Client: How can an antibody grip a site where exposed hydrophobic side chains sit among charged and amide groups that need hydrogen-bond partners? The target is a Lar family restriction alleviation protein from Acinetobacter.

Target: MDFQNIIKARQAITDKHGTKKPQLTFGGEMPCPICDKGTLGYQISAVNGHINASCETEECVHWME

Starting Fv: VH: QVQLVQSGAEVKKPGASVKVSCKASGYISANDFIHWVRQAPGQRLEWMGWILPEYGMTRYSQKFQDRVTITRDTSTTTAYMELSSLRSEDTAVYYCALMRVTDDGYTIDIWGQGTMVTVSS VL: DIVMTQSPDSLAVSLGERATINCKSSQSLLSSNVKKNALAWYQQKPGQPPNLLIYWESTRASGVPDRFSGSGSGTDFTLTISSLQAEDVAVYYCHQLYSSTTTFGGGTKVEIK

Predicted starting complex, target first:
């Protein structure tokens, strides 16, 4: 897994939603900033602000925090 | 300018644990990582793990994952590395290092002064 | 984990001559997004922490003299010191940052012949 892709995708999520943990756990999606073809789906935890994310494009980017 | 200041030298017995601190004196970004790297006397650099301090996200070297825990205190901009079940071969200098993340990628360009940990009977 | 193999283990070079240090990775370090190899070089002198020389294969860190250059082809990477100076006596490490589990090479000790 290309570490830069995780860093860049994570930063796109925090650019959109900020860096503070949310009041409620929620999911979202955006056009994947890595491959430009797929959708990056993610969830942000209200407990600790941790992000789990995955692009629908195979072998693009995914991580769990 | 950011500096990383580490806690002082430690002498431990086999089977004990050690916790080394790494305090950032200056601004670090929410996107920056703290790496922990050790070096036994006369030996190569050995990566142990990293933390993304803003969020507490960690990754560990497979070699150390059963014995190392990296944590942080966001209120004091301090990261910690705890190594348990110490053995004589854990005698080393332990470094923290800052990986700065920018639009152009990332680099590790700032290192702490190192913390000597000696494990002896 | 990505294995980083440095050669030689040690190198003796006359003052003013070229020093060449090689590093090989067990897989590609090419970031598809950055379009550069995620490889760094550090210099370490006795009793000191490592100092960054080169990052992203060939970009010289601030304050690093022009005599240091990095290059690569495929999984083979090279640090070149074009004209060795006395202050360049040190151990040199390559470091892959392609994977989230990063790894160092074994080091190359550079001495004056």
């Amino acid at each position: 897994m290309d570490f830069q892709n995780i860093i860049k995708a994570r930063q796109a999520i925090t650019d959109k939603h900020g860096t503070k943990k949310p009041q409620l756990t929620f999911g979202g999606e955006m056009p994947c900033p890595i491959c430009d073809k797929g959708t990056l789906g993610y969830q942000i935890s209200a407990v600790n602000g941790h992000i789990n994310a995955s692009c629908e494009t195979e072998e693009c980017v995914h991580w769990m925090e | 300018q950011v500096q990383l200041v580490q806690s002082g030298a430690e002498v431990k017995k086999p089977g004990a644990s050690v916790k080394v601190s790494c305090k950032a004196s200056g601004y670090i970004s929410a996107n920056d990582f703290i790496h922990w790297v050790r070096q036994a006397p006369g030996q190569r650099l050995e990566w142990m793990g990293w933390i993304l301090p803003e969020y507490g996200m960690t990754r560990y070297s497979q070699k150390f994952q059963d014995r190392v825990t990296i944590t942080r205190d966001t209120s004091t901009t301090t990261a910690y590395m705890e190594l348990s079940s110490l053995r004589s071969e854990d005698t080393a200098v332990y470094y923290c290092a800052l990986m700065r993340v920018t639009d152009d990628g990332y680099t590790i360009d700032i290192w702490g002064q190192g913390t000597m940990v000696t494990v002896s009977s | 984990d990505i294995v980083m193999t440095q050669s030689p283990d040690s190198l003796a070079v006359s003052l003013g001559e070229r020093a060449t240090i090689n590093c090989k990775s067990s897989q590609s370090l090419l970031s598809s997004n950055v379009k550069k190899n995620a490889l760094a070089w550090y210099q370490q002198k006795p009793g000191q922490p490592p100092n960054l020389l080169i990052y992203w294969e060939s970009t010289r860190a601030s304050g690093v003299p022009d005599r240091f250059s990095g290059s690569g082809s495929g999984t083979d990477f090279t640090l070149t010191i074009s004209s060795l100076q006395a202050e360049d006596v040190a151990v040199y490490y390559c470091h892959q940052l392609y994977s989230s589990t990063t790894t160092f090479g074994g080091g190359t000790k550079v001495e004056i012949k």

Consultant: It has to cover the greasy patches while compensating polar groups for the water they lose. Every structure and outcome here is a computed prediction about the interface, not a measurement. HC and LC mark the binder's heavy and light chains, and numbering is sequential along each chain.

Client: Does LC S99V retain, exceed or fall short of the starting design's binding?

Consultant: It is predicted to retain it. Serine and valine both merely graze target M1 and F3, so the added hydrophobic surface probably has little to cover. Some HC contacts shift without net benefit, and the starting design remains the current lead.

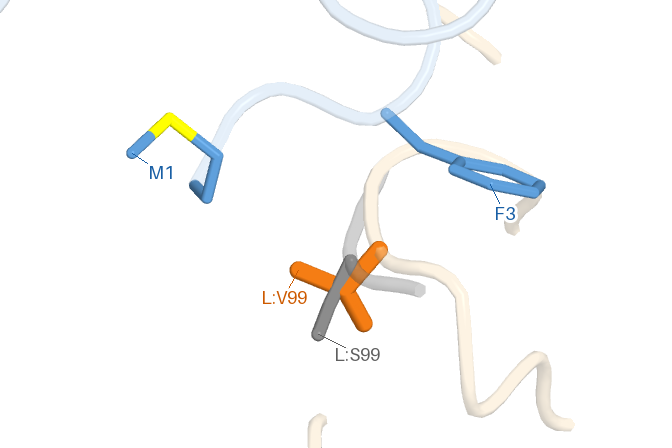
LC S99V, with the old side chain gray, the new one orange, and target M1 and F3 blue. Only one of the repeated predictions is pictured each time, with dashes for its possible hydrogen bonds; the text goes by what most predictions agree on, which may be fewer bonds.

Client: What is the binding consequence of HC F33Y?

Consultant: None, as modelled. Either ring in this first HC loop rests against target F3 and I7, and tyrosine's hydroxyl finds no target partner. The swap is dropped.

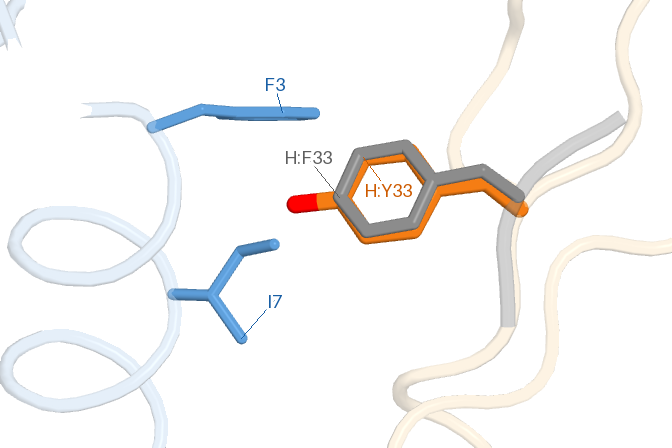
HC F33Y beside target F3 and I7.

Client: What would you expect LC V34T to do to binding strength?

Consultant: Probably nothing, by the prediction. Threonine has nearly valine's shape and leans on target Q4 just as valine does, without adding a hydrogen bond. Valine stays.

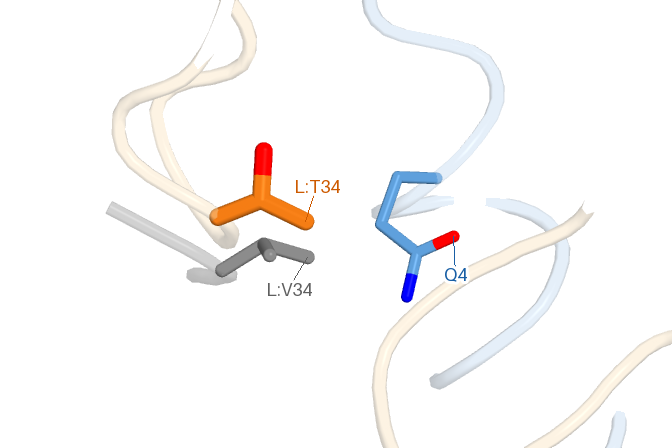
LC V34T beside target Q4.

Client: Is LC V34G a better binder, a worse one or equivalent?

Consultant: Equivalent, as computed. Glycine gives up the contact with target Q4, while LC S31 gains a hydrogen bond to that residue and HC N31 bonds to target R10 and T14. Either valine contributes little or these gains offset its loss. The current lead is unchanged.

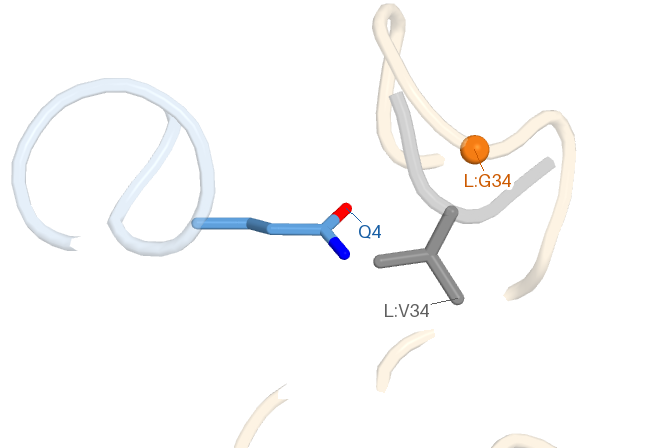
LC V34G near target Q4.

Client: Is HC Y106T likely to make the binder stickier?

Consultant: Yes, it is predicted to be stickier. Tyrosine in this third HC loop lies against target F3, Q4 and I7. Threonine keeps the I7 contact and hydrogen-bonds to Q4, so its methyl and hydroxyl may suit this mixed surface. Elsewhere, HC N31 bonds to target R10 and T14, and LC N33 to the target P33 backbone, though HC L52, Y55 and M99 lose some packing. The benefit may partly reflect that resettling. This variant becomes the current lead.

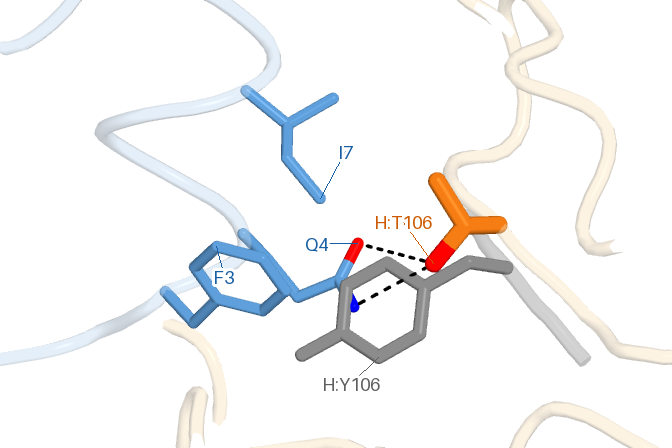
HC Y106T with target F3, Q4 and I7.

Client: Does adding LC N33S match, exceed or fall short of that lead?

Consultant: It exceeds it in predicted binding and is carried forward. Asparagine in this first LC loop touches target K8 and I34, bonding to K8 and the backbone of P33 and I34. Serine still touches I34 but bonds to target N5 through both side chain and backbone, while HC T106 settles against target Q4. The shorter residue plausibly lets the loop fit the target helix more closely.

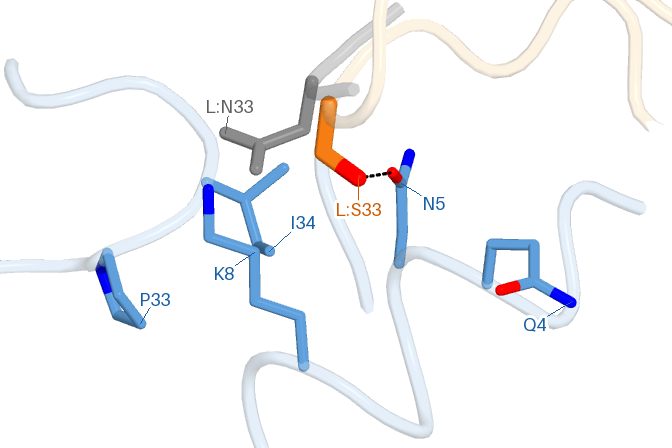
LC N33S among target Q4, N5, K8, P33 and I34.

Client: Give me a verdict on HC W50V + HC Y55Q + LC S100L.

Consultant: Decline, in the prediction, so none is kept. HC W50 meets target F3, which valine no longer reaches. At HC 55, glutamine keeps the hydrogen bonds to target T19 and H50 and bonds to R10, but loses the ring's packing against R10, T19 and G49. Leucine at LC 100 touches target F3 as serine does. Lost aromatic surface is a reasonable suspect, but no single swap can be blamed.

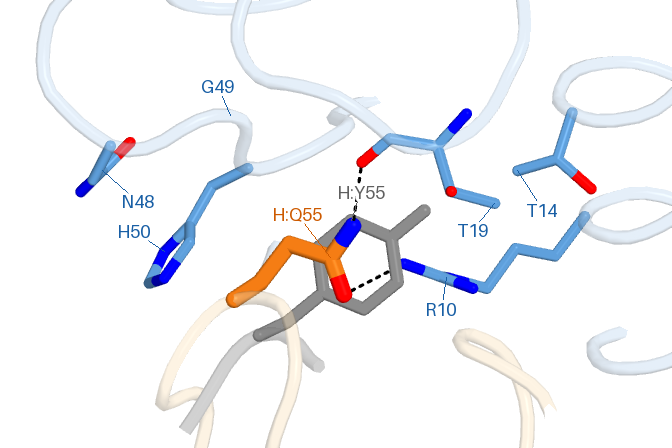
HC Y55Q with target R10, T14, T19, N48, G49 and H50.

Client: What should LC S31G do to binding, if anything?

Consultant: It is expected to weaken it greatly. Serine hydrogen-bonds to target D2 and touches Q4, whereas glycine only brushes D2. The bonds from LC S33 to target N5 also disappear, as does the HC T106 backbone bond to target Q4. Removing a hydroxyl suited to the carboxylate, and perhaps loosening the loop, seems to unravel a wider network. Serine stays.

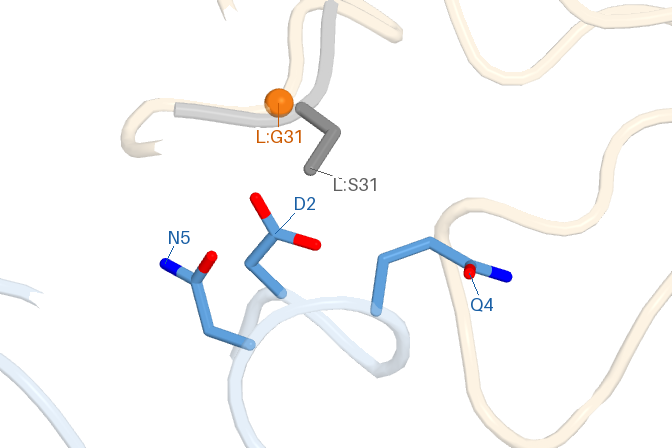
LC S31G near target D2, Q4 and N5.

Client: Evaluate HC A30I + HC N31L + HC Y55Q: better, worse or equivalent?

Consultant: A worse binder, as modelled, and it is set aside. HC I30 adds contact with target T14 and backbone bonds to R10 and T19. However, HC L31 only rests against target R10, Q11 and T14, where asparagine forms hydrogen bonds. HC Q55 again loses much of the ring's packing, HC T106 loses contacts, and HC D103 approaches the like-charged target D15. Covering polar groups with leucine may be costly, though this variant cannot separate the causes.

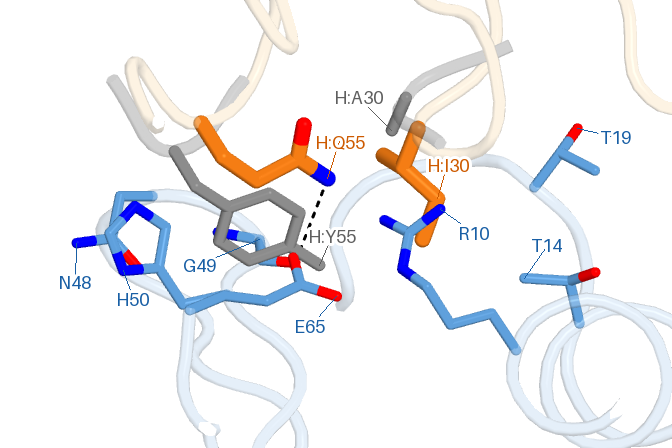
HC Y55Q + HC A30I, with the old binder laid onto the new pose, near target R10, T14, T19, G49 and H50.

Client: Would LC Y98S make it stickier?

Consultant: No, the prediction is less sticky. The main-chain hydrogen bond from this third LC loop to target F3 survives, but the ring's cover over target M1 and D2 goes. LC S31 also loses its hold on target D2 and Q4, suggesting that tyrosine supports the neighbouring polar contacts. The current lead stands.

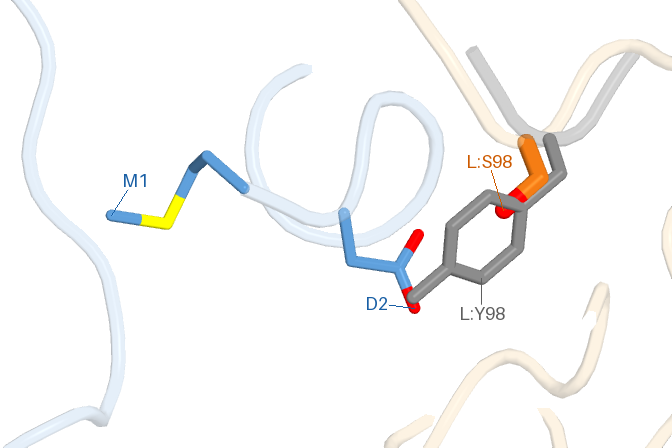
LC Y98S beside target M1 and D2.

Client: Does HC N31D + HC T106D + LC W56L retain the current lead's binding, exceed it or fall short?

Consultant: It retains it in the model, but in a different pose. HC D31 abandons target R10, Q11 and T14 for I7. HC D106 leaves target Q4 and I7, touches F3 and bonds to its backbone, and sits near the like charge of target D2. LC L56 loses tryptophan's contact with target Q4. These contacts do not explain the tie, and the swaps are not kept.

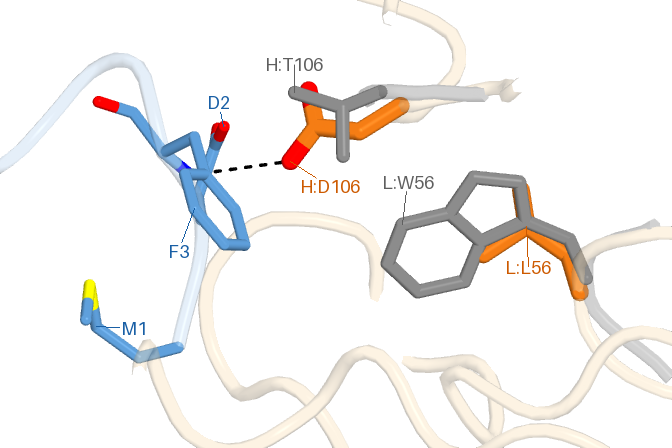
HC T106D + LC W56L, with the old binder laid onto the new pose, near target M1, D2 and F3.

Client: What effect does HC Y55F have?

Consultant: None is predicted. Phenylalanine loses the hydrogen bond to the target T19 backbone, but still nestles against target R10, T19, G49 and H50 and keeps its own backbone bond to H50. The ring appears to matter more than the hydroxyl. Tyrosine remains.

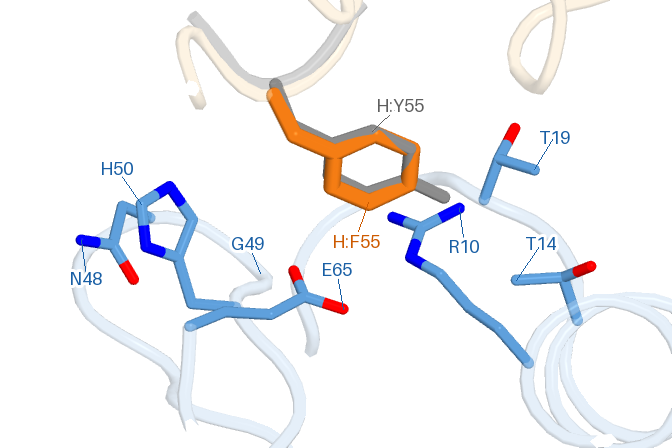
HC Y55F among target R10, T14, T19, N48, G49, H50 and E65.

Client: How would you expect LC W56Q to affect binding strength?

Consultant: Probably not at all, going by the model. Tryptophan in the second LC loop touches target Q4, while glutamine makes no lasting contact, and HC T106 also loses its packing there. That cover seems dispensable, but removing it gains nothing, so the current lead holds.

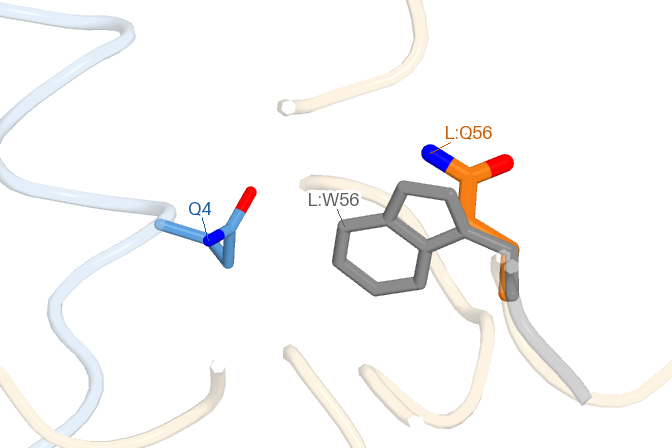
LC W56Q near target Q4.

Client: Is HC M57S better, worse or equivalent?

Consultant: A better binder by prediction, and it becomes the current lead. Methionine in the second HC loop lies against target E65, whereas serine hydrogen-bonds to it. A small hydroxyl donor probably suits that acidic residue better than a long nonpolar chain does.

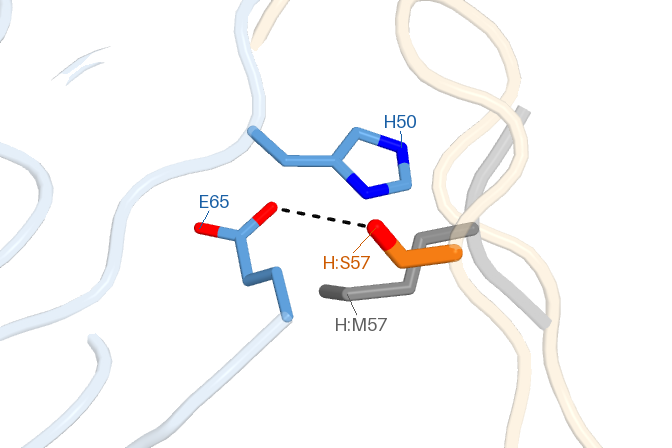
HC M57S with target H50 and E65.

Client: Is HC F33I + LC W56F + LC S100E likely to be stickier?

Consultant: Yes, it is computed to be stickier, and all three swaps are kept. HC I33 holds target F3 but releases I7. LC F56 preserves the contact with target Q4, and LC E100 reaches target I6 as well as F3, presumably through its methylene groups. HC R59 gains a bond to the target M64 backbone, while HC N31 and S57 add packing against target R10 and E65 respectively. No one swap can take the credit.

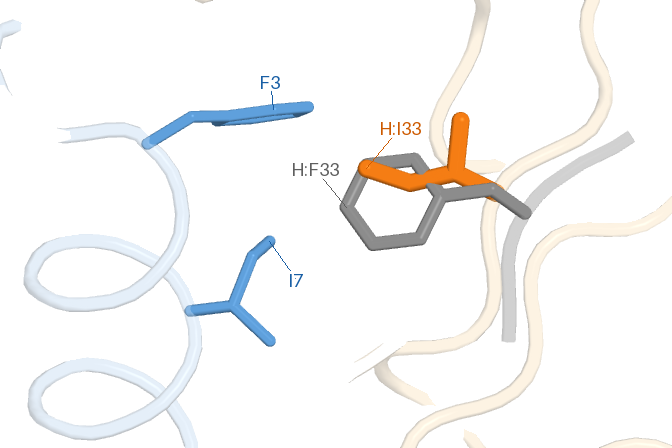
HC F33I beside target F3 and I7.

Client: Which design is best overall?

Consultant: The one carrying HC F33I + HC M57S + HC Y106T + LC N33S + LC W56F + LC S100E. Its predicted binding is far better than the start's, and its interface is modelled with confidence.

Final Fv: VH: QVQLVQSGAEVKKPGASVKVSCKASGYISANDIIHWVRQAPGQRLEWMGWILPEYGSTRYSQKFQDRVTITRDTSTTTAYMELSSLRSEDTAVYYCALMRVTDDGTTIDIWGQGTMVTVSS VL: DIVMTQSPDSLAVSLGERATINCKSSQSLLSSSVKKNALAWYQQKPGQPPNLLIYFESTRASGVPDRFSGSGSGTDFTLTISSLQAEDVAVYYCHQLYSETTTFGGGTKVEIK

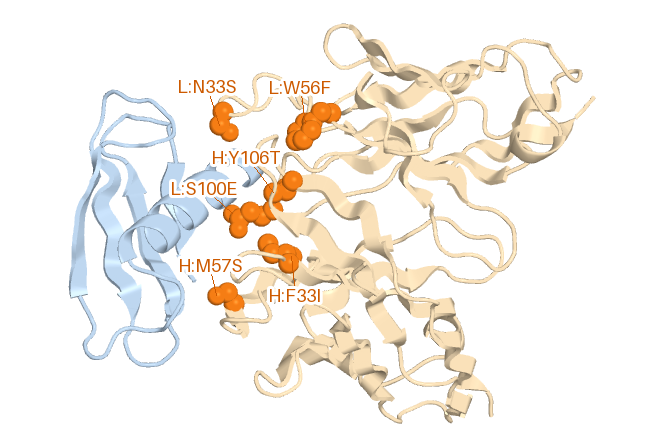
The whole final complex, with the target pale blue, the binder pale orange and side chains that differ from the start as orange spheres.

Client: What does this target want from a binder?

Consultant: The predictions favor hydrophobic cover around target F3, supplied by HC I33, W50 and M99, together with small hydroxyl residues facing polar groups: LC S31 at target D2, LC S33 at target N5, HC T106 at target Q4 and HC S57 at target E65. They also favor keeping LC Y98 over the target's amino terminus. With less certainty, since the evidence rests on combined swaps, they favor an aromatic ring at HC 55 and a polar residue at HC 31.

LC 34, 56 and 99 tolerate the alternatives tried. The predictions argue most strongly against glycine at LC 31, then against shrinking LC Y98 to serine, and against the combinations that strip the rings from HC W50 and Y55 or put leucine against the polar patch of target R10, Q11 and T14.